Mutational analysis of a nanobody designed against a bacterial DUF3168 domain-containing protein

Target sequence: MIGKVIYGRLSAEPTVIAIVGQKIYPDLTPQDVQYPFCVYTIVNSLPVDYKDGQSNLEEVQFQIDCYTQNYDTTQELANNIRNSLDRFVGSVNGVEVQTIKYMSSDSQVYNPTLNVYWMSIDFMARMKR

Starting nanobody sequence: QVQLQESGGGLVMTGGSLRLSCAVSGRTYRIALIAWFRQAPGKEREFVSGMIWNIGPTYSADSVKDRFTISRDKTKNTVYLQMNSLKPEDTAVYYCAANGRGLYIDLTDPDDYDYWGQGTQVTVSS

Here is the predicted structure of the unmutated complex.
Amino acid sequence: MIGKVIYGRLSAEPTVIAIVGQKIYPDLTPQDVQYPFCVYTIVNSLPVDYKDGQSNLEEVQFQIDCYTQNYDTTQELANNIRNSLDRFVGSVNGVEVQTIKYMSSDSQVYNPTLNVYWMSIDFMARMKR
Amino acid sequence: QVQLQESGGGLVMTGGSLRLSCAVSGRTYRIALIAWFRQAPGKEREFVSGMIWNIGPTYSADSVKDRFTISRDKTKNTVYLQMNSLKPEDTAVYYCAANGRGLYIDLTDPDDYDYWGQGTQVTVSS
């Protein structure tokens, strides 16, 4: 359910939508996608061991990949996503988030065949479900 | 650590079809590129078809672009190579390969790929 939080936060963030609009996709883009856009991926989801291993808390690792055709735009998009999500606490689309923490970013990558720049940003969330 | 396991190879008649599978496991979020390469006896590995892990558009070598299609099933962490209209010159060992991240990555250069499967033999006969 962290996907509802990711999409809800990013699609409402003016600095993000100014770059990608509503092109915020889970896992894999459509074949006819046009730059710029971002993709979010759930990496791992584990229950939090609390009170005999039974808890309504989960720790979720997720990754956001930013794809554009411009080096500076990719950096800007990644920074705006980080600022929108890092240290977030609240409820989004019925999902209660205790916290989201920025973990790391990879160096920007360039692919000459597709003429695309991109960056990955890793996060950890703790949420109730 | 990423692990790749190909399957689906075999003997097929000229004009036939075959679908190769590559099961991908481990830290799949670290994958930037995924591609199929092939190696015929006495030849170097050559690029067949590839894609950026999270992007739908794909790229195939000119020799196969109308016949072979790479795809990814996001629910199974599996990559496929659909091979249609097979010819005897398609006979080779087919490898699935993946790369992590670097500043500059080339879909078609086997030296840019860090993880390789064991390969699966495809033999096309008359």
């Amino acid at each position: 359910m962290i996907g509802k939080v990711i999409y809800g936060r990013l699609s409402a963030e003016p600095t993000v939508i100014a770059i990608v609009g509503q092109k915020i996709y889970p896992d894999l883009t459509p074949q006819d996608v046009q730059y710029p856009f971002c993709v979010y991926t759930i990496v791992n989801s584990l229950p939090v061991d609390y009170k005999d291993g039974q808890s309504n808390l989960e720790e979720v690792q997720f990754q956001i990949d930013c794809y554009t055709q411009n080096y500076d735009t990719t950096q800007e998009l990644a920074n705006n996503i980080r600022n929108s999500l890092d240290r977030f606490v609240g409820s989004v689309n019925g999902v209660e988030v205790q916290t989201i923490k920025y973990m790391s970013s990879d160096s920007q990558v360039y692919n000459p065949t597709l003429n695309v720049y991109w960056m990955s940003i890793d996060f950890m969330a703790r949420m109730k479900r | 650590q990423v692990q790749l396991q190909e399957s689906g190879g075999g003997l097929v008649m000229t004009g036939g079809s075959l679908r190769l599978s590559c099961a991908v496991s481990g830290r799949t979020y670290r994958i930037a590129l995924i591609a199929w390469f092939r190696q015929a006896p006495g030849k170097e590995r050559e690029f067949v078809s590839g894609m950026i892990w999270n992007i739908g558009p794909t790229y195939s070598a000119d020799s196969v672009k109308d016949r072979f299609t790479i795809s990814r099933d996001k629910t199974k962490n599996t990559v496929y190579l659909q091979m249609n209209s097979l010819k005897p010159e398609d006979t080779a060992v087919y490898y699935c390969a993946a790369n992590g991240r670097g500043l500059y990555i080339d879909l078609t250069d086997p030296d840019d790929y860090d993880y390789w499967g064991q390969g699966t033999q495809v033999t096309v006969s008359s």

The site comprised a strand surface of the target, with hydrophobic and aromatic residues (F37, V39, Y67, W118) alongside acidic D65 and D106, and flanking segments at D27–Y35 and V109–L114. In the starting model, the binder's CDR2 reached the first segment and its CDR3 ran along the second. Residues were numbered sequentially along each chain, without an antibody numbering scheme. All structures and binding outcomes were computed, and none was tested experimentally. Each round mutated the parent sequence, meaning the best binder so far.

In round 1, the binder was altered by L107A in CDR3, and its predicted grip on the target loosened. Leucine had rested against target T113, whereas alanine only grazed N111 and T113. Despite new contacts elsewhere, the shorter side chain probably left this loop poorly covered.

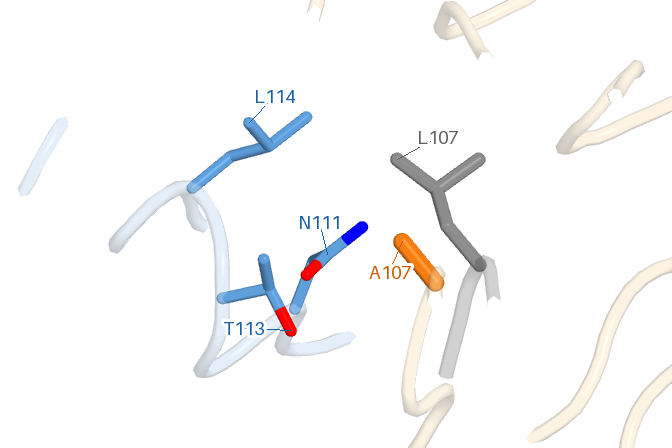
L107A near target N111, T113 and L114, with the old side chain gray, the new one orange and target residues blue. Only one of the repeated predictions is pictured each time, with dashes for its possible hydrogen bonds; only those that persist from model to model count as bonds in the text.

With N54Y+R101Y in place in round 2, the binder was predicted to underperform the parent sequence by a wide margin. N54 in CDR2 had hydrogen-bonded to target D65 and Y67, and R101 in CDR3 had formed salt bridges with target D65 and D106. The mutant could not be positioned reliably. Bulky, uncharged rings may have suited this acidic patch poorly, although neither mutation could be blamed individually.

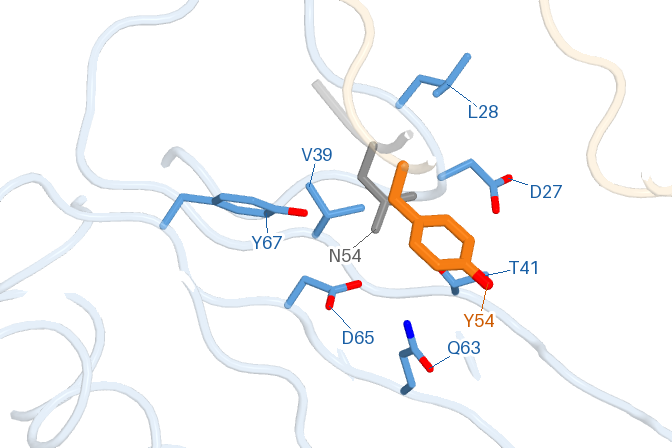
N54Y near target V39, T41, Q63, D65 and Y67.

Predicted binding after R101N+I105S in round 3 was worse than that of the parent sequence. Binder N101 lost the arginine's salt bridges and found no stable partner. Also in CDR3, I105 had packed against target V109 and W118 and made a backbone hydrogen bond with Y110, but serine merely brushed N111. Either loss could have mattered.

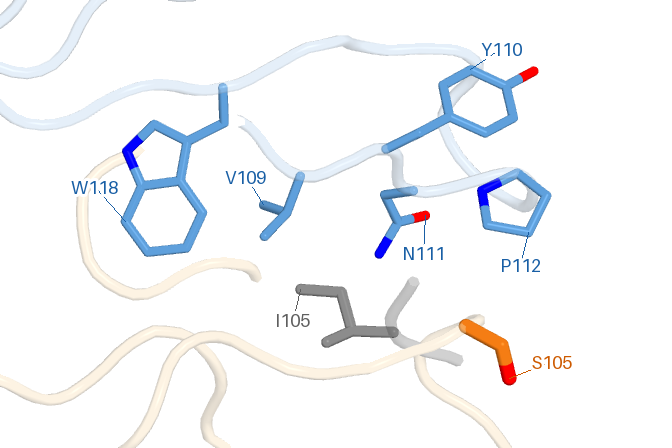
I105S near target V109, Y110, N111 and W118.

Round 4 introduced G56K in CDR2, and predicted binding improved. Glycine had offered only a backbone hydrogen bond to target T29. Lysine kept it and packed against target L28, P30 and Q31, suggesting that its long side chain covered previously unused loop surface. The mutation was carried forward.

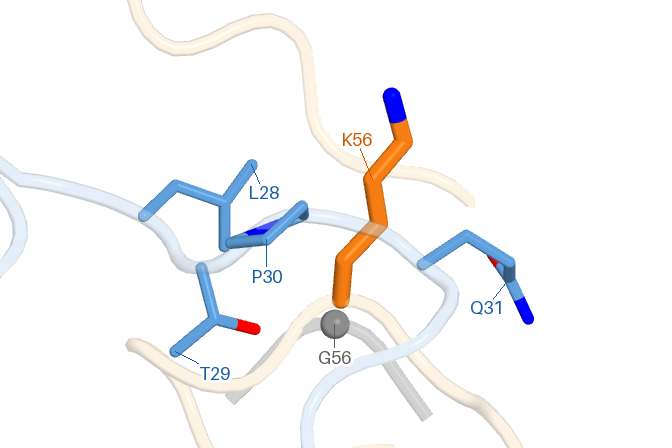
G56K beside target L28, T29, P30 and Q31.

In round 5, the binder was altered by L33N+N54K, which tightened its modelled grip. In CDR1, L33 had hardly reached target N111, whereas asparagine hydrogen-bonded to it. Binder K54 kept the backbone bond with target T29 and gave up the hydrogen bond to Y67, but gained a salt bridge with D65 and hydrogen bonds to T41 and Q63. Both mutations plausibly matched their polar surroundings better, and they entered the parent sequence together, with their separate contributions unresolved.

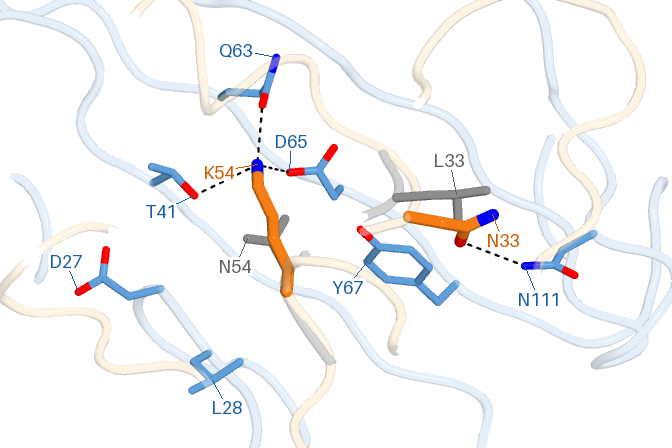
N54K and L33N with target T41, Q63, D65, Y67 and N111.

With P57L+Y104N in place in round 6, the binder fell far short of the parent sequence in the prediction. P57 in CDR2 had packed against target Q31 and V33, while leucine met L114 instead. In CDR3, N104 did not replace the tyrosine's packing against target Y110. The bond from binder N33 to target N111 also disappeared, suggesting a disturbance beyond the mutated positions.

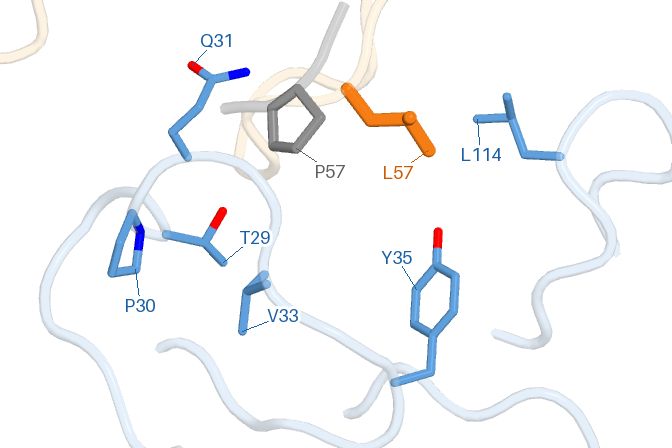
P57L near target Q31, V33 and L114.

Predicted binding after L103G in round 7 was on par with that of the parent sequence, which was retained. This CDR3 position paired with target Y110 through a backbone hydrogen bond, and glycine preserved it. The leucine side chain therefore appeared dispensable.

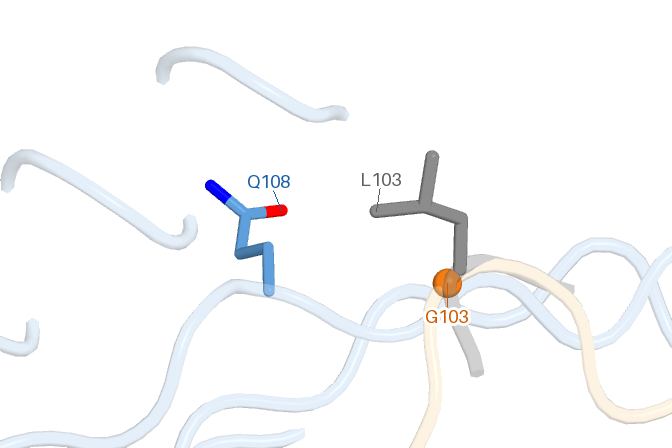
L103G near target Q108.

Round 8 introduced Y104E+L107W, and predicted binding dropped sharply. Binder E104 lost the packing against target Y110 and only skimmed V109. L107, which in this parent sequence touched target T113 and L114 and made a backbone bond to N111, gave way to a tryptophan that packed against N111 alone. The charge, the bulk or both may have unseated CDR3.

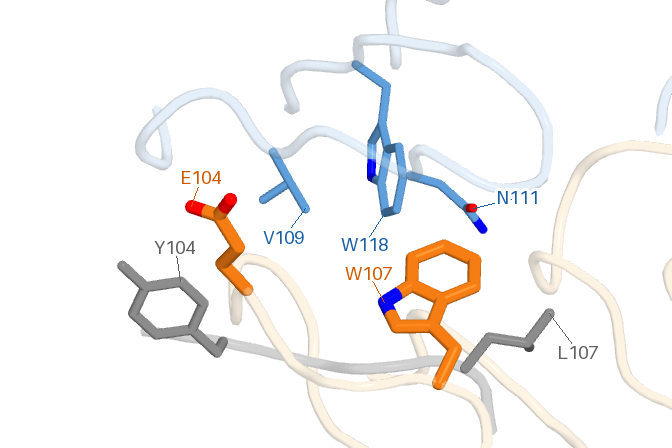
L107W and Y104E near target V109, N111 and W118, with the old binder overlaid on the new pose.

In round 9, the binder was altered by Y59D+Y104N, and its predicted hold weakened. Y59 in CDR2 had lain against target L114, a hydrophobic partner that aspartate did not engage, and binder N104 scarcely reached target Y110. Binder P57 also stopped packing against target Q31 and V33. Replacing aromatic rings with short polar groups probably sacrificed useful packing.

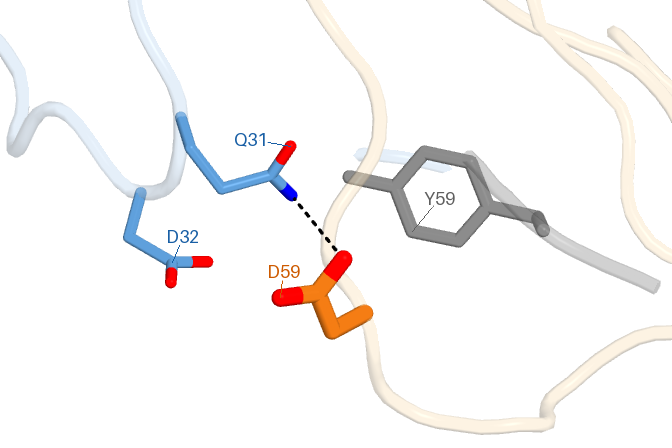
Y59D near target Q31 and D32, with the old binder overlaid on the new pose.

With Y104V+I105A in place in round 10, the binder was predicted to outperform the parent sequence. Binder V104 packed against target P112 instead of Y110. Binder A105 gave up the isoleucine's contacts with target V109 and N111 but kept the backbone bond with Y110, and binder D106 gained a hydrogen bond to the backbone of target T113. Smaller nonpolar side chains may have let CDR3 settle more closely against this loop. Both mutations were carried forward.

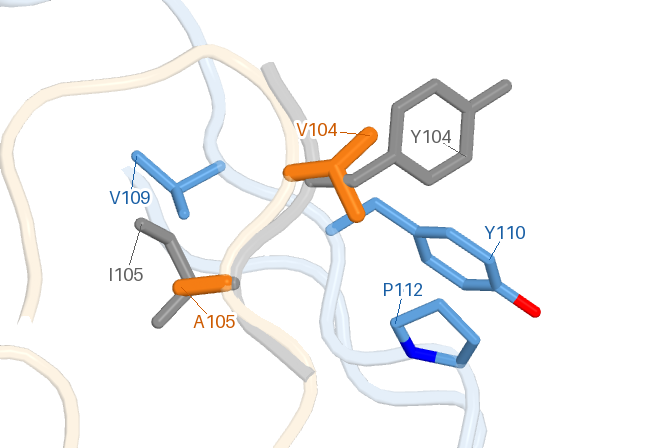
I105A and Y104V with target V109, Y110 and P112.

Predicted binding after I31W+I55L in round 11 was far worse than that of the parent sequence. I31 in CDR1 had only grazed target W118, and tryptophan made no lasting contact. In CDR2, L55 retained the isoleucine's packing against target Y35, F37 and Y67 and added T29. These local changes explained little, but binder N33 lost target N111 and binder I52 lost Y67 and V116, hinting at a shifted fit.

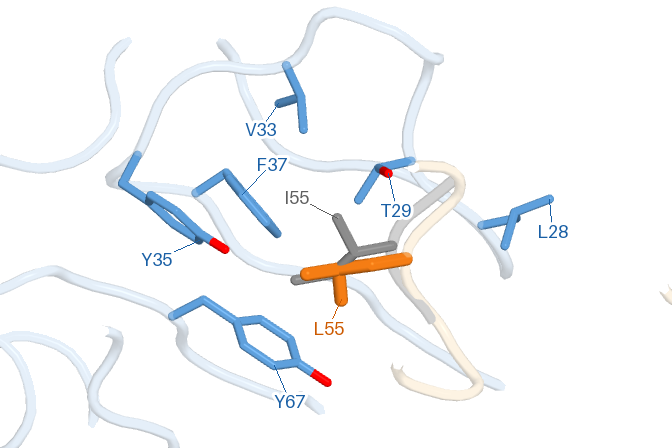
I55L among target T29, Y35, F37 and Y67.

Round 12 introduced A32V+T108H, and predicted binding fell steeply. Position 32 in CDR1 packed against target W118 as either alanine or valine. In CDR3, T108 had both touched and hydrogen-bonded to target T113, whereas histidine made no persistent contact. Neighboring binder D106 and L107 also lost hydrogen bonds to that loop. Disruption there was a plausible cause, although crowding by valine could not be excluded.

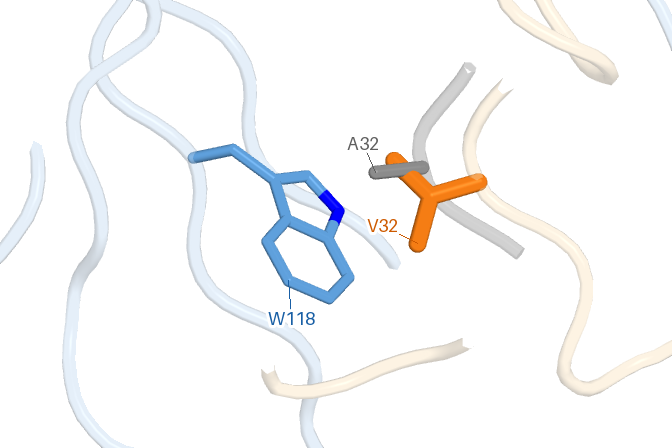
A32V beside target W118.

In round 13, the binder was altered by K56I, and its modelled grip loosened greatly. Isoleucine kept the lysine's contacts with target L28 through Q31, and only the packing of binder P57 against target Q31 was lost. The contacts did not account for so large a decline. Lysine's charge or its flexible, unbranched chain may have mattered.

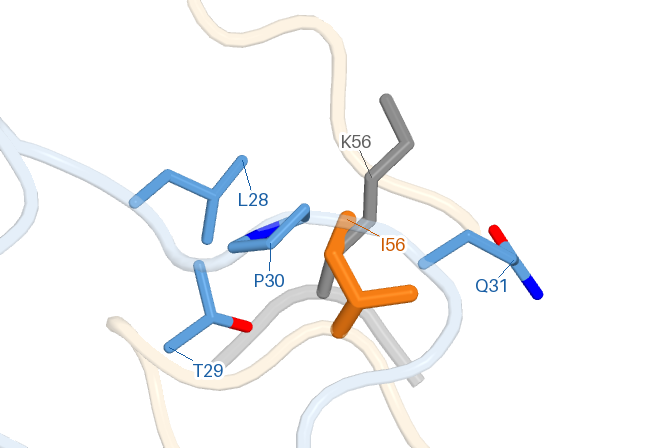
K56I beside target L28, T29, P30 and Q31.

With N33I+L107R in place in round 14, the binder was predicted to underperform the parent sequence substantially. Binder I33 could not make the asparagine's side-chain hydrogen bond to target N111, and R107 kept none of the leucine's contacts with target N111, T113 and L114. The salt bridge from binder R30 to target D106 also vanished. Both mutations seemed mismatched, one removing a polar partner and the other replacing nonpolar packing with a charge.

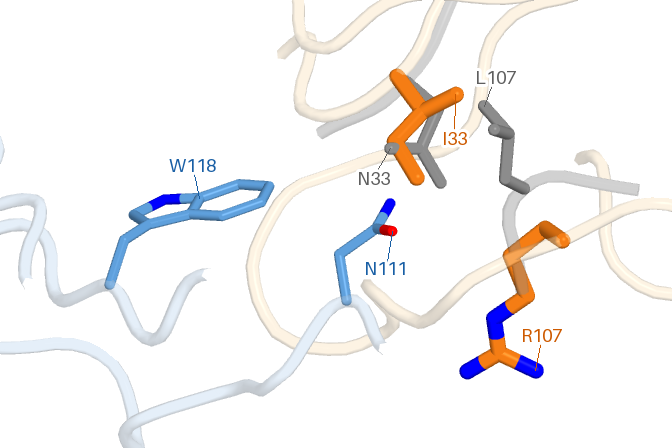
L107R and N33I near target N111 and W118, with the old binder overlaid on the new pose.

Predicted binding after K54R+L103M in round 15 was comparable to that of the parent sequence, which was retained. Binder R54 lost the hydrogen bond to target T41 but preserved the salt bridge with D65 and the backbone bond with T29. Binder M103 maintained the backbone pairing with target Y110. Either long, positive side chain thus appeared acceptable at position 54.

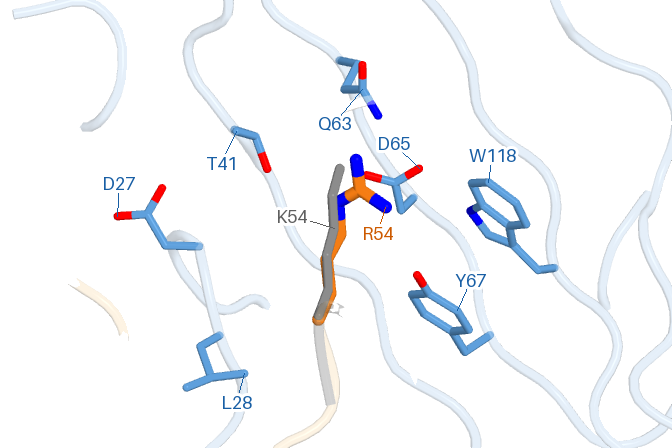
K54R near target T41, Q63, D65 and Y67.

The best design overall came from round 10 and carried L33N+N54K+G56K+Y104V+I105A. Its interface was modelled with confidence, and its predicted binding was far better than that of the starting nanobody.

Final sequence: QVQLQESGGGLVMTGGSLRLSCAVSGRTYRIANIAWFRQAPGKEREFVSGMIWKIKPTYSADSVKDRFTISRDKTKNTVYLQMNSLKPEDTAVYYCAANGRGLVADLTDPDDYDYWGQGTQVTVSS

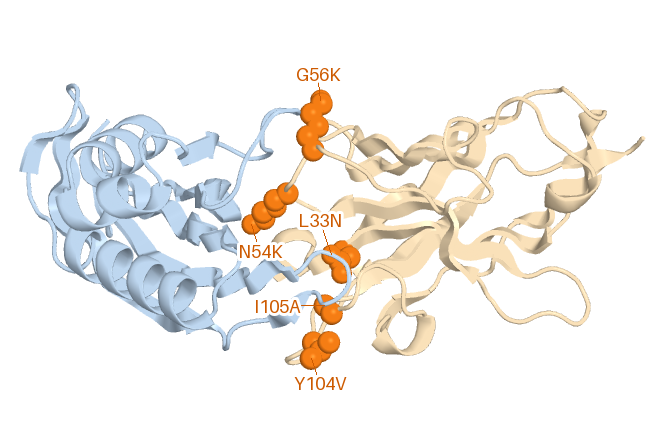
The final complex, with the target pale blue, the binder pale orange and side chains that differ from the start shown as orange spheres.

The predictions favored a binder that held both flanking loops of the target and supplied positive charge to the acidic strand surface. In CDR2, this meant lysine or arginine at 54 facing target D65, lysine at 56 along target L28–Q31, and packing by I52, I55, P57 and Y59 against target V33, Y35, F37, Y67, L114 and V116. In CDR1, binder R30 paired with target D106, A32 lay against W118, and N33 offered a polar partner to N111. In CDR3, the favored arrangement combined backbone bonds from 103 and 105 to target Y110, small nonpolar residues at 104 and 105, and binder D106, L107 and T108 against target N111–L114. Position 103 accepted leucine, glycine or methionine.

The predictions most directly disfavored isoleucine at binder position 56 and alanine at 107. Paired mutations argued more tentatively against polar or acidic residues at 104, tryptophan or arginine at 107, aspartate at 59, histidine at 108 and tyrosine at 54. Replacing binder R101 also accompanied poorer predictions, although it was not among the final contacts.